# Designing a nanobody against CbiX3

The target was the CbiX3 protein of Candidatus Methanoplasma termitum, possibly a single domain of it: MKKGIMIIGHGSRYNYNKWVMEEQKKRLEGKGFRNVYIGFNETTYPLVEDVLEDMVKDGIDHVVAIPFFIACGLHIMRDIPEKLGMPHGANKASVKKKGKNIFIELW

The starting binder was a nanobody: QVQLVESGGGLVQPRGSLRLSCAASGFTSGITVISWYRQAPGKEREMVSTILVRSGISNYSDSVKGRFTISRDNAKNTVYLHMNSLKPEDTAVYYCNAIYGDDEPWGQGTQVTVSS

Predicted complex (target, then binder):
């Protein structure tokens, strides 16, 4: 089982959100976590659904998806499961992506 | 807004065991990672072990792998470091640290002394 972390930012037109997420990735890597990816819910690239595909291509079969703490509302929490192919309301699921079964934990 | 308090340190014989606790208080729902670091006299602070608090995925430095175990009790907002097969080289002040949004608070530390 190859584990990966997707940290999820709230997309905006300002590049500072992307830069902040890159700093969070570095903090996690400095603590020994490998396979850390950054995705955004909308607007800012890369989008979470595209990042999930990249993770599958990299051989990740267990994804921990973590919304980065910004003032995120319930609307974003509802949109993320659908974009990841998870059942409505689920915070854990096995999903099929690009012909592969992967396990997703959404925080 | 998040406070970390370590406990459980003390004097122990070589090959002995200790359990350290890192109790978190305040707005703890925003904590993503808790880590243990240690600092021996005259040395730089070094990472010992770290845990993603909600998933339990954890990492260890090479120097402690196989001897130390990190675990969590989310109901108590507490992370433990179970230290086994202790060596004099493990003597240090042990600190817990958290990632809390863009902040990274530290505890005050707890002394572990492994004597011959």
């Amino acid at each position: 089982m190859k584990k990966g972390i997707m940290i999820i930012g709230h997309g905006s037109r300002y590049n500072y959100n992307k830069w902040v997420m890159e700093e969070q990735k570095k903090r996690l890597e400095g603590k020994g976590f490998r396979n850390v990816y950054i995705g955004f819910n909308e607007t800012t690239y890369p989008l979470v659904e595209d990042v999930l595909e990249d993770m599958v291509k990299d051989g990740i079969d267990h994804v921990v998806a973590i919304p980065f703490f910004i003032a995120c509302g319930l609307h974003i929490m509802r949109d993320i499961p659908e974009k990841l192919g998870m059942p409505h309301g689920a915070n854990k699921a096995s999903v099929k992506k690009k012909g592969k079964n992967i396990f997703i934990e959404l925080w | 807004q998040v406070q970390l308090v370590e406990s459980g340190g003390g004097l122990v014989q070589p090959r002995g065991s200790l359990r350290l606790s890192c109790a978190a208080s305040g707005f703890t729902s925003g904590i993503t990672v808790i880590s243990w670091y240690r600092q021996a006299p005259g040395k730089e602070r070094e990472m010992v072990s770290t845990i993603l608090v909600r998933s339990g995925i954890s990492n260890y430095s090479d120097s402690v792998k196989g001897r130390f175990t990190i675990s969590r009790d989310n109901a108590k907002n507490t992370v433990y470091l179970h230290m086994n097969s202790l060596k004099p080289e493990d003597t240090a002040v042990y600190y817990c640290n958290a990632i809390y949004g863009d902040d990274e608070p530290w505890g005050q530390g707890t002394q572990v002394t492994v004597s011959s």

Residues are numbered sequentially along each chain, without an antibody numbering scheme. The site on the target combined helical residues (Val20, Gln24, Arg27, Leu28, Lys31), strand residues (Lys3, Ile5, Val64, Ile66, Glu105) and loop residues (Gly32, Phe33, Phe68, Trp107).

At the start, the binder's CDR2 loop covered a hydrophobic patch formed by target Ile5, Phe33, Ile66 and Trp107, while CDR3 lay along the helix. Target Lys31 formed hydrogen bonds with binder Ser35, Tyr37 and Asn97, and a salt bridge with binder Glu104.

Each design was made from, and compared with, the best one so far, called the current lead. All structures and outcomes here are computed predictions, untested by experiment.

## Design 1: Asn97 to Tyr

Changing Asn97 to Tyr in CDR3 gave a design that ranked far worse than the starting nanobody. Asparagine had hydrogen bonded to target Lys31, whereas the tyrosine variant could not be placed reliably on the target. A large ring probably did not fit among the polar groups surrounding that lysine.

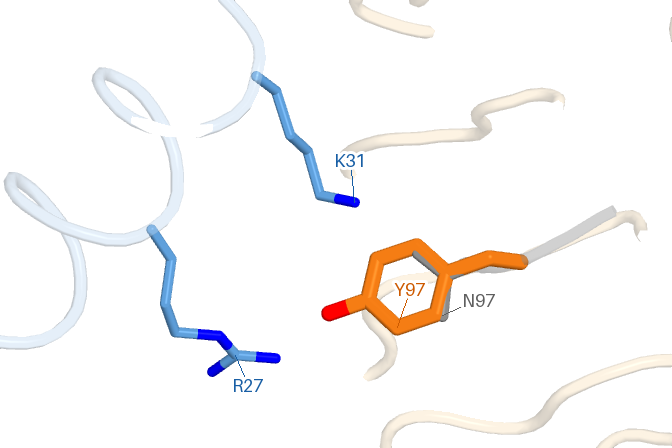
Asn97 to Tyr, laid onto the earlier pose, with the old side chain in gray, the new one in orange, and target Arg27 and Lys31 in blue. Here and below, any dashes link polar atoms that lie close in one sampled model; only those that persist from model to model count as bonds in the text.

## Design 2: Ile99 to Met

The CDR3 substitution Ile99 to Met was predicted to improve binding. Isoleucine had rested against target Arg27 and Lys31; methionine lay against Arg27 and Leu28. Its longer, unbranched chain may have reached the hydrophobic part of the helix more easily. This design became the current lead.

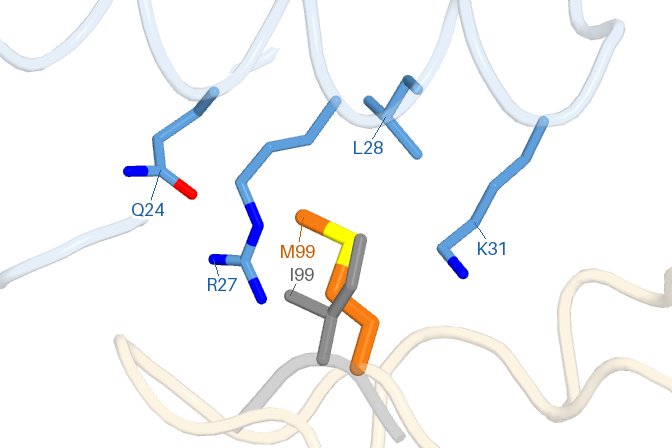
Ile99 to Met beside target Gln24, Arg27, Leu28 and Lys31.

## Design 3: Arg54 to Gly

With Arg54 to Gly in CDR2, the design came out behind in the prediction. Arginine had lain against target Trp107, which glycine scarcely reached. Binder Ile57 gained a contact with target Val64, but this apparently did not make up for uncovering the tryptophan ring.

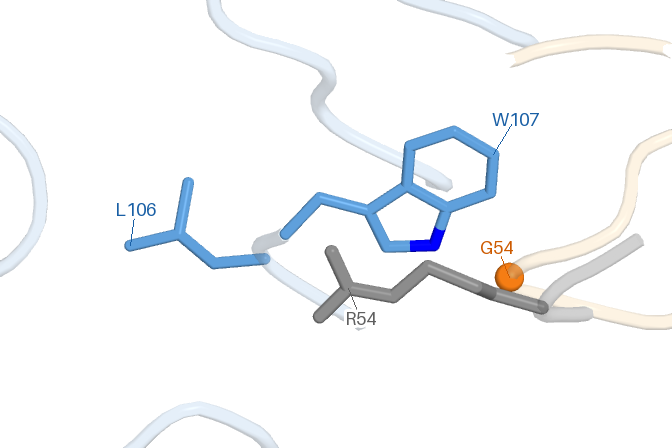
Arg54 to Gly near target Leu106 and Trp107.

## Design 4: Arg54 to Lys

Arg54 to Lys was predicted to weaken binding. Lysine kept both the positive charge and the contact with target Trp107, so the contacts alone did not explain the result. Arginine's flat guanidinium group, which lysine and glycine both lack, may suit an aromatic surface particularly well.

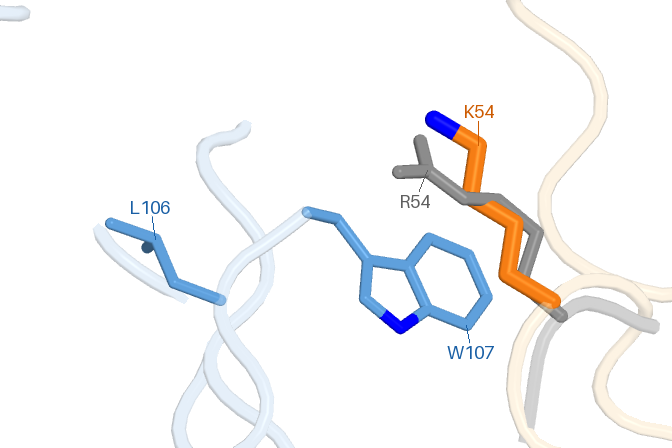
Arg54 to Lys near target Leu106 and Trp107.

## Design 5: Asn59 to His

The design carrying Asn59 to His in CDR2 ranked far worse. Asparagine had hydrogen bonded to the backbone of target Gly32 while touching Gly32 and Phe33. With histidine, no dependable binding arrangement emerged. Although histidine can form hydrogen bonds, its ring may have been too bulky so close to the target backbone.

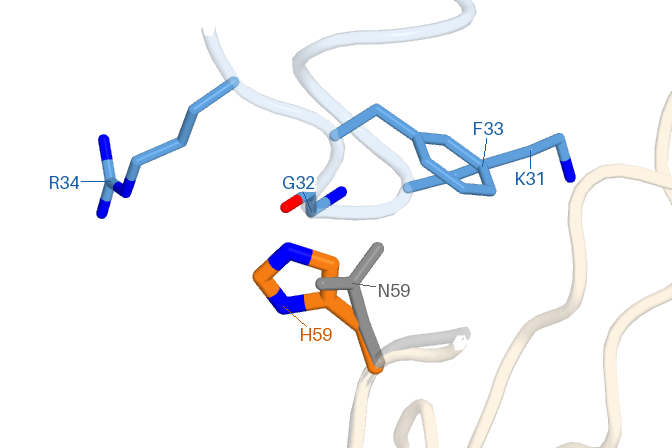
Asn59 to His, laid onto the earlier pose, with target Lys31, Gly32, Phe33 and Arg34.

## Design 6: Asn59 to Leu

Asn59 to Leu was predicted to impair binding severely, and the position of this variant on the target was uncertain. Leucine resembles asparagine in shape, but its side chain cannot hydrogen bond to target Gly32. This suggested that the position needed polar chemistry as well as a suitable size.

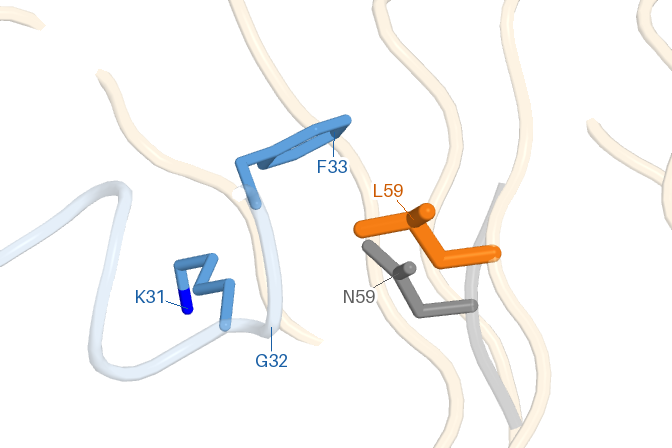
Asn59 to Leu beside target Lys31, Gly32 and Phe33.

## Design 7: Thr50 to Glu

Thr50 to Glu in CDR2 came out far behind the current lead in the prediction. Threonine had nestled against target Lys31 and Phe33, while glutamate yielded no convincing complex. Despite the nearby lysine, burying a longer, charged side chain beside phenylalanine was probably costly.

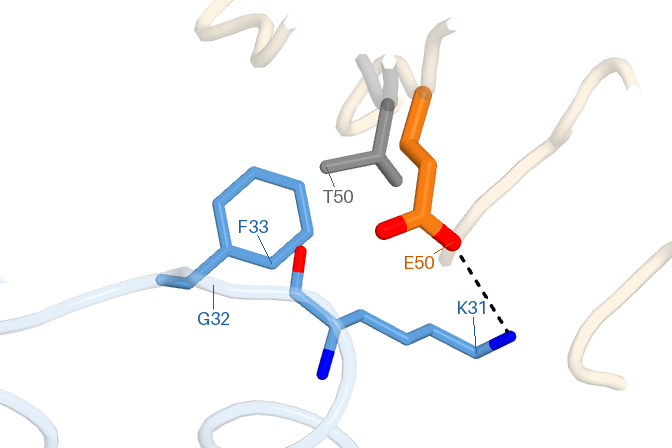
Thr50 to Glu with target Lys31, Gly32 and Phe33.

## Design 8: Ile51 to Ser

After Ile51 to Ser in CDR2, the design ranked about the same. Both side chains only grazed target Phe33. Hydrogen bonds appeared from binder Ser55 to target Glu105 and Trp107, and from the backbone of binder Gly56 to target Lys3, but brought no net advantage. The current lead kept Ile51.

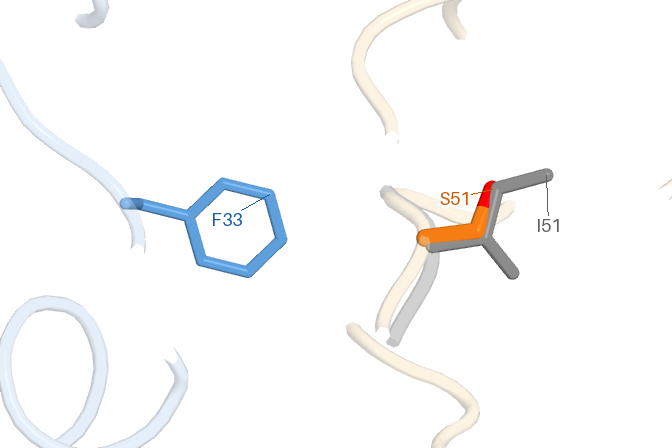
Ile51 to Ser near target Phe33.

## Design 9: Leu52 to Phe and Asp102 to Leu

The design combining Leu52 to Phe in CDR2 with Asp102 to Leu in CDR3 was expected to be a stronger binder. At position 52, phenylalanine kept the contacts with target Ile5, Phe33 and Ile66, and exchanged Val64 and Trp107 for Leu28 and Phe68. Binder Asp102 had touched target Phe69; Leu102 instead met target Val20 and hydrogen bonded through its backbone to Arg27.

Elsewhere, binder Ser55 reached target Trp107, binder Ile57 reached target Val64, and binder Asn59 bonded to the backbone of target Lys31. Binder Val33 and Ile57 lost contact with target Phe33, and Ile57 also left target Lys3. Better hydrophobic packing was a plausible cause, though the gain could not be assigned to either substitution alone. Both entered the current lead.

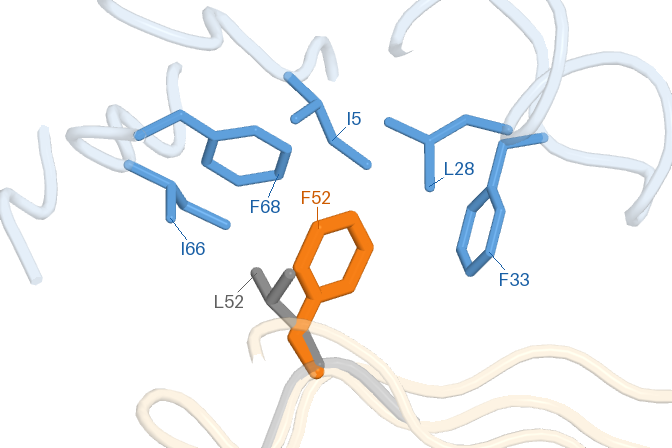
Leu52 to Phe, with the old binder laid onto the new pose, among target Ile5, Leu28, Phe33, Ile66 and Phe68.

## Design 10: Phe52 to Val

Phe52 to Val ranked worse than the current lead. The ring had spanned target Ile5, Leu28, Phe33, Ile66 and Phe68, of which valine reached only Ile66. The patch seemed to need a side chain large enough to cover it, beyond simple hydrophobicity.

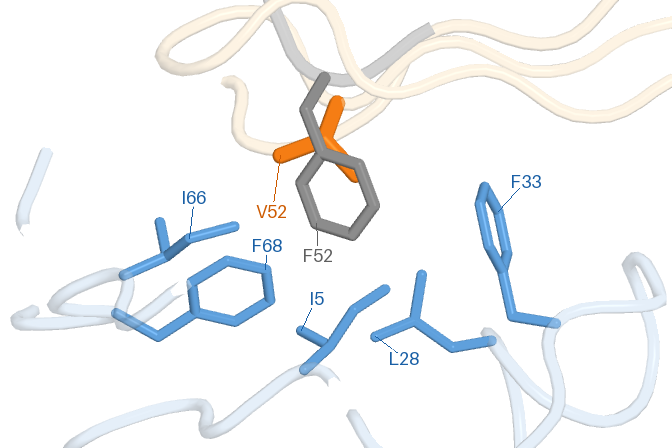
Phe52 to Val among target Ile5, Leu28, Phe33, Ile66 and Phe68.

## Design 11: Thr32 to Met and Ser35 to Asp

Together, Thr32 to Met and Ser35 to Asp in CDR1 were predicted to weaken binding. Methionine touched target Phe68, as threonine had, while binder Phe52 lost that contact. Aspartate replaced serine's hydrogen bond to target Lys31 with a salt bridge, but binder Tyr37 and Asn97 lost their bonds to the lysine. The new charge may have disrupted a well-arranged network, although neither substitution was tried alone. Neither was kept.

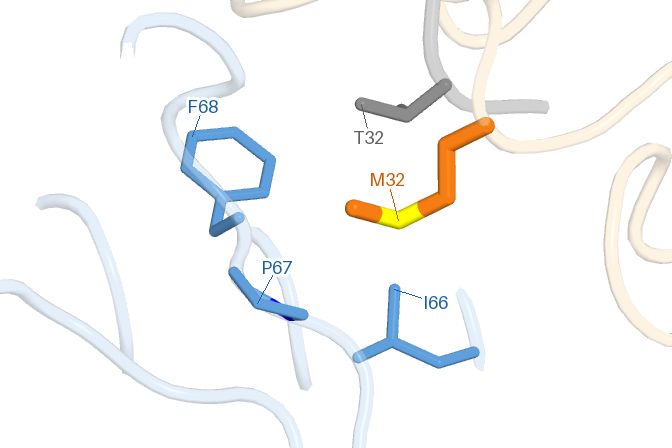
Thr32 to Met beside target Ile66, Pro67 and Phe68.

## Design 12: Gly56 to Asp

With Gly56 to Asp in CDR2, the design came out ahead in the prediction and became the current lead. Glycine had made no consistent contact, whereas Asp56 hydrogen bonded through its backbone to target Lys3. Binder Thr32, Phe52 and Val53 gained contacts with target Trp107. Meanwhile, binder Phe52 left target Phe68, and binder Met99 and Gly101 left target Gln24.

A similar backbone bond had appeared in Design 8 without benefit, so it was unlikely to be the whole explanation. Aspartate may have steadied the loop or complemented the lysine's charge.

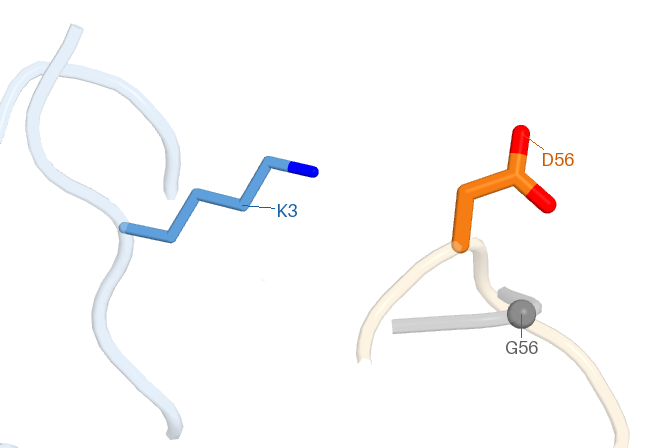
Gly56 to Asp, with the old binder laid onto the new pose, near target Lys3.

## Design 13: Asn59 to Asp

The Asn59 to Asp design was expected to be a much weaker binder. In the current lead, asparagine bonded to the backbone of target Lys31 and Gly32 and touched Phe33; the variant had no trustworthy placement. Aspartate has nearly the same shape but lacks the amide's hydrogen bond donor, and its charge would probably be unfavorable beside backbone carbonyls.

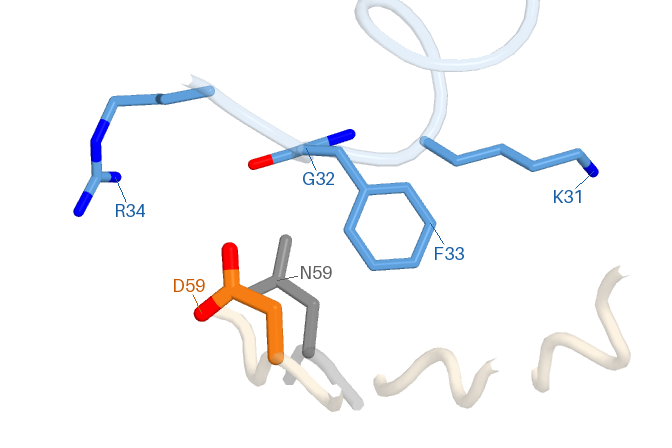
Asn59 to Asp with target Lys31, Gly32, Phe33 and Arg34.

## Design 14: Glu104 to Asp

Glu104 to Asp in CDR3 left predicted binding essentially unchanged. Glutamate had formed salt bridges with target Arg27 and Lys31, and the shorter aspartate kept only the bridge to Arg27. Binder Met99 also left Lys31, while backbone bonds to Arg27 shifted from binder Leu102 to Gly101 and Asp103. This adjustment of the loop may have offset the losses. Glu104 was retained.

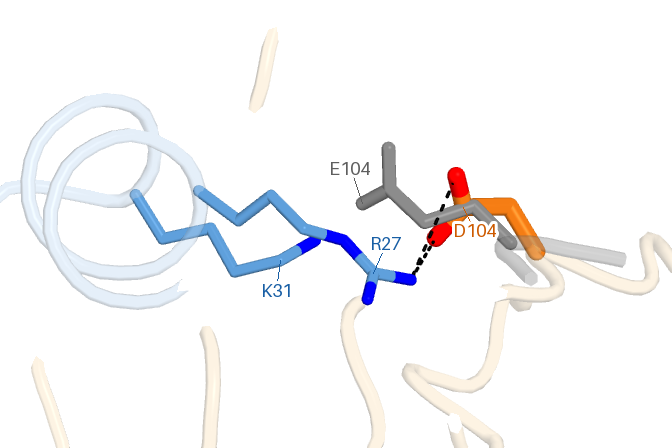
Glu104 to Asp beside target Arg27 and Lys31.

## Design 15: Thr32 to Ile and Ile57 to Val

Pairing Thr32 to Ile in CDR1 with Ile57 to Val in CDR2 gave a design that came out level in the prediction. Ile32 added target Ile66 and Phe68 to the existing Trp107 contact. Val57 kept target Phe33 but traded Lys3 and Val64 for Ile5. Binder Leu102 gained target Asn15 and Gln24, and binder Ser55 lost its packing against target Trp107. Gains and losses may have balanced, and neither substitution was carried forward.

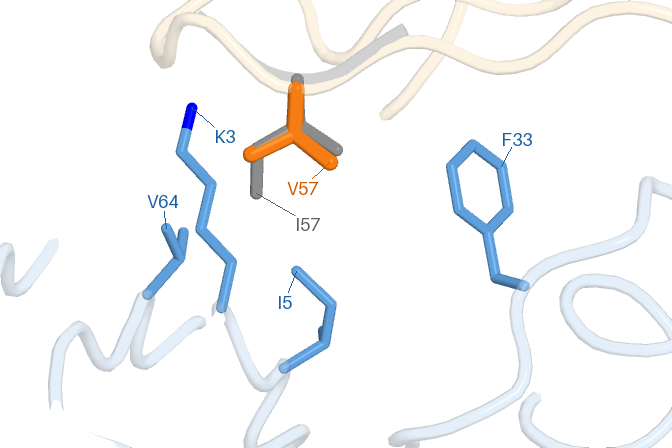
Ile57 to Val among target Lys3, Ile5, Phe33 and Val64.

## Design 16: Asn59 to Thr

Asn59 to Thr was predicted to impair binding. Threonine kept the hydrogen bond to the backbone of target Lys31 and touched Gly32 and Phe33, but no longer bonded to Gly32. CDR3 contacts shifted along the target helix, and binder Ser55 stopped packing against target Trp107. A small, neutral hydrogen bond donor apparently replaced asparagine in part, which would explain a milder setback than with histidine, leucine or aspartate.

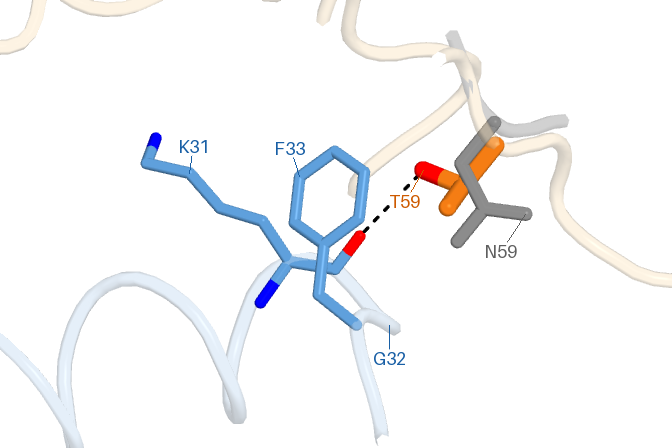
Asn59 to Thr beside target Lys31, Gly32 and Phe33.

## Design 17: Met99 to Trp

Met99 to Trp in CDR3 ranked far worse. Methionine had contacted target Arg27, Leu28 and Lys31 in the current lead. Tryptophan lost Lys31, but added packing against target Gln24 and Phe68 and a hydrogen bond to Gln24. These contacts did not explain so large a decline; the rigid ring may have crowded a space better suited to a flexible chain.

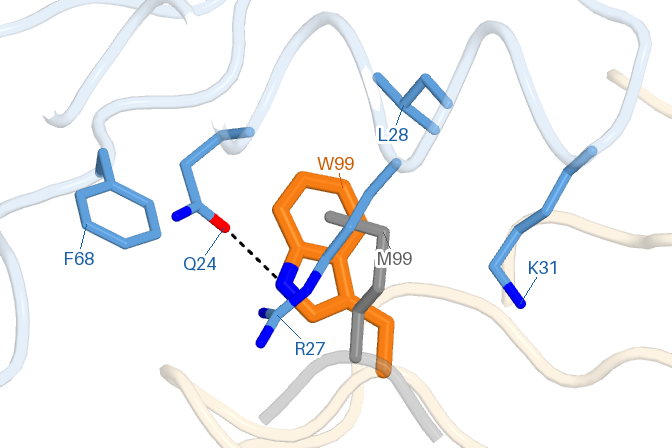
Met99 to Trp with target Gln24, Arg27, Leu28, Lys31 and Phe68.

## Design 18: Thr50 to Asp

Thr50 to Asp in CDR2 was predicted to weaken binding greatly. Threonine had sat against target Lys31 and Phe33, and the aspartate variant could not be positioned with confidence. Since the shorter acid fared like glutamate, buried charge was a likelier problem than length alone.

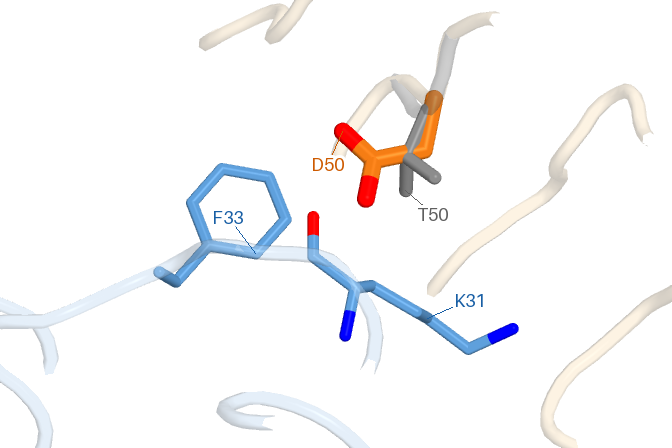
Thr50 to Asp, laid onto the earlier pose, near target Lys31 and Phe33.

## Design 19: Thr32 to Ile and Ser58 to Thr

The design with Thr32 to Ile in CDR1 and Ser58 to Thr in CDR2 ranked about level with the current lead. Ile32 again reached target Ile66 and Phe68 as well as Trp107, while position 58 only brushed target Phe33 before and after. Binder Ile57 gained target Ile5 and binder Leu102 gained target Gln24, but binder Asn59 lost its bond to target Gly32. Wider packing brought no evident benefit, and neither substitution was kept.

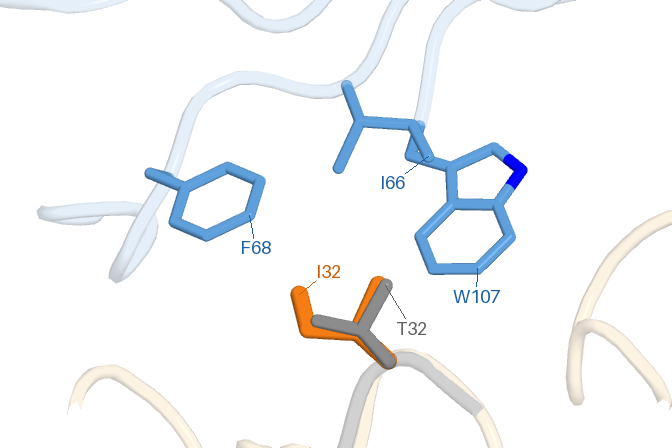
Thr32 to Ile beside target Ile66, Phe68 and Trp107.

## The final design

The best design overall was Design 12: QVQLVESGGGLVQPRGSLRLSCAASGFTSGITVISWYRQAPGKEREMVSTIFVRSDISNYSDSVKGRFTISRDNAKNTVYLHMNSLKPEDTAVYYCNAMYGLDEPWGQGTQVTVSS

It carried Leu52 to Phe, Gly56 to Asp, Ile99 to Met and Asp102 to Leu. It ranked far better than the starting nanobody, and its interface was predicted with moderate confidence.

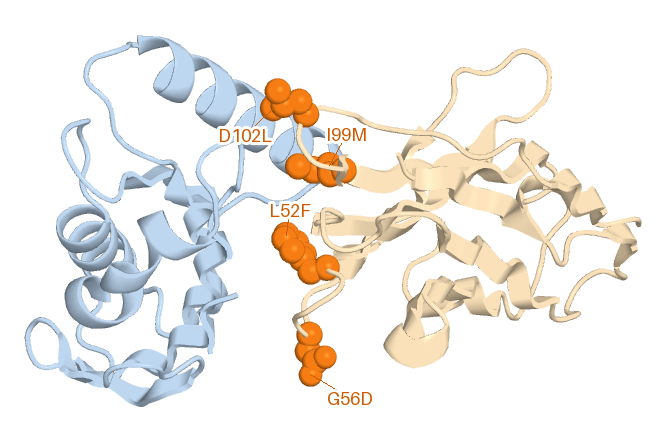
The final complex, with the target in pale blue, the binder in pale orange, and side chains that differ from the start as orange spheres.

## What this target wants from a binder

The predictions favored hydrophobic side chains matched to the available space. Binder Phe52 covered the patch around target Ile5, Phe33 and Ile66, and flexible Met99 fitted against the helix at target Leu28. Leucine at binder position 102 was favored together with Phe52, though its own share was unresolved. In CDR2, the predictions also preferred Arg54 against target Trp107 and Asp56 near target Lys3.

Around target Lys31 and Gly32, they favored keeping the binder's neutral polar residues: Asn59 to bond to the backbone, Thr50 to fit beside the lysine, and Ser35, Tyr37 and Asn97 to hydrogen bond to it. Either acidic residue at binder position 104 could pair with target Arg27.

The predictions argued most strongly against acids at binder positions 50 and 59, histidine or leucine at 59, and large rings at 97 and 99. Shrinking Phe52 or replacing Arg54 was also disfavored, and added contacts alone did not reliably improve predicted binding.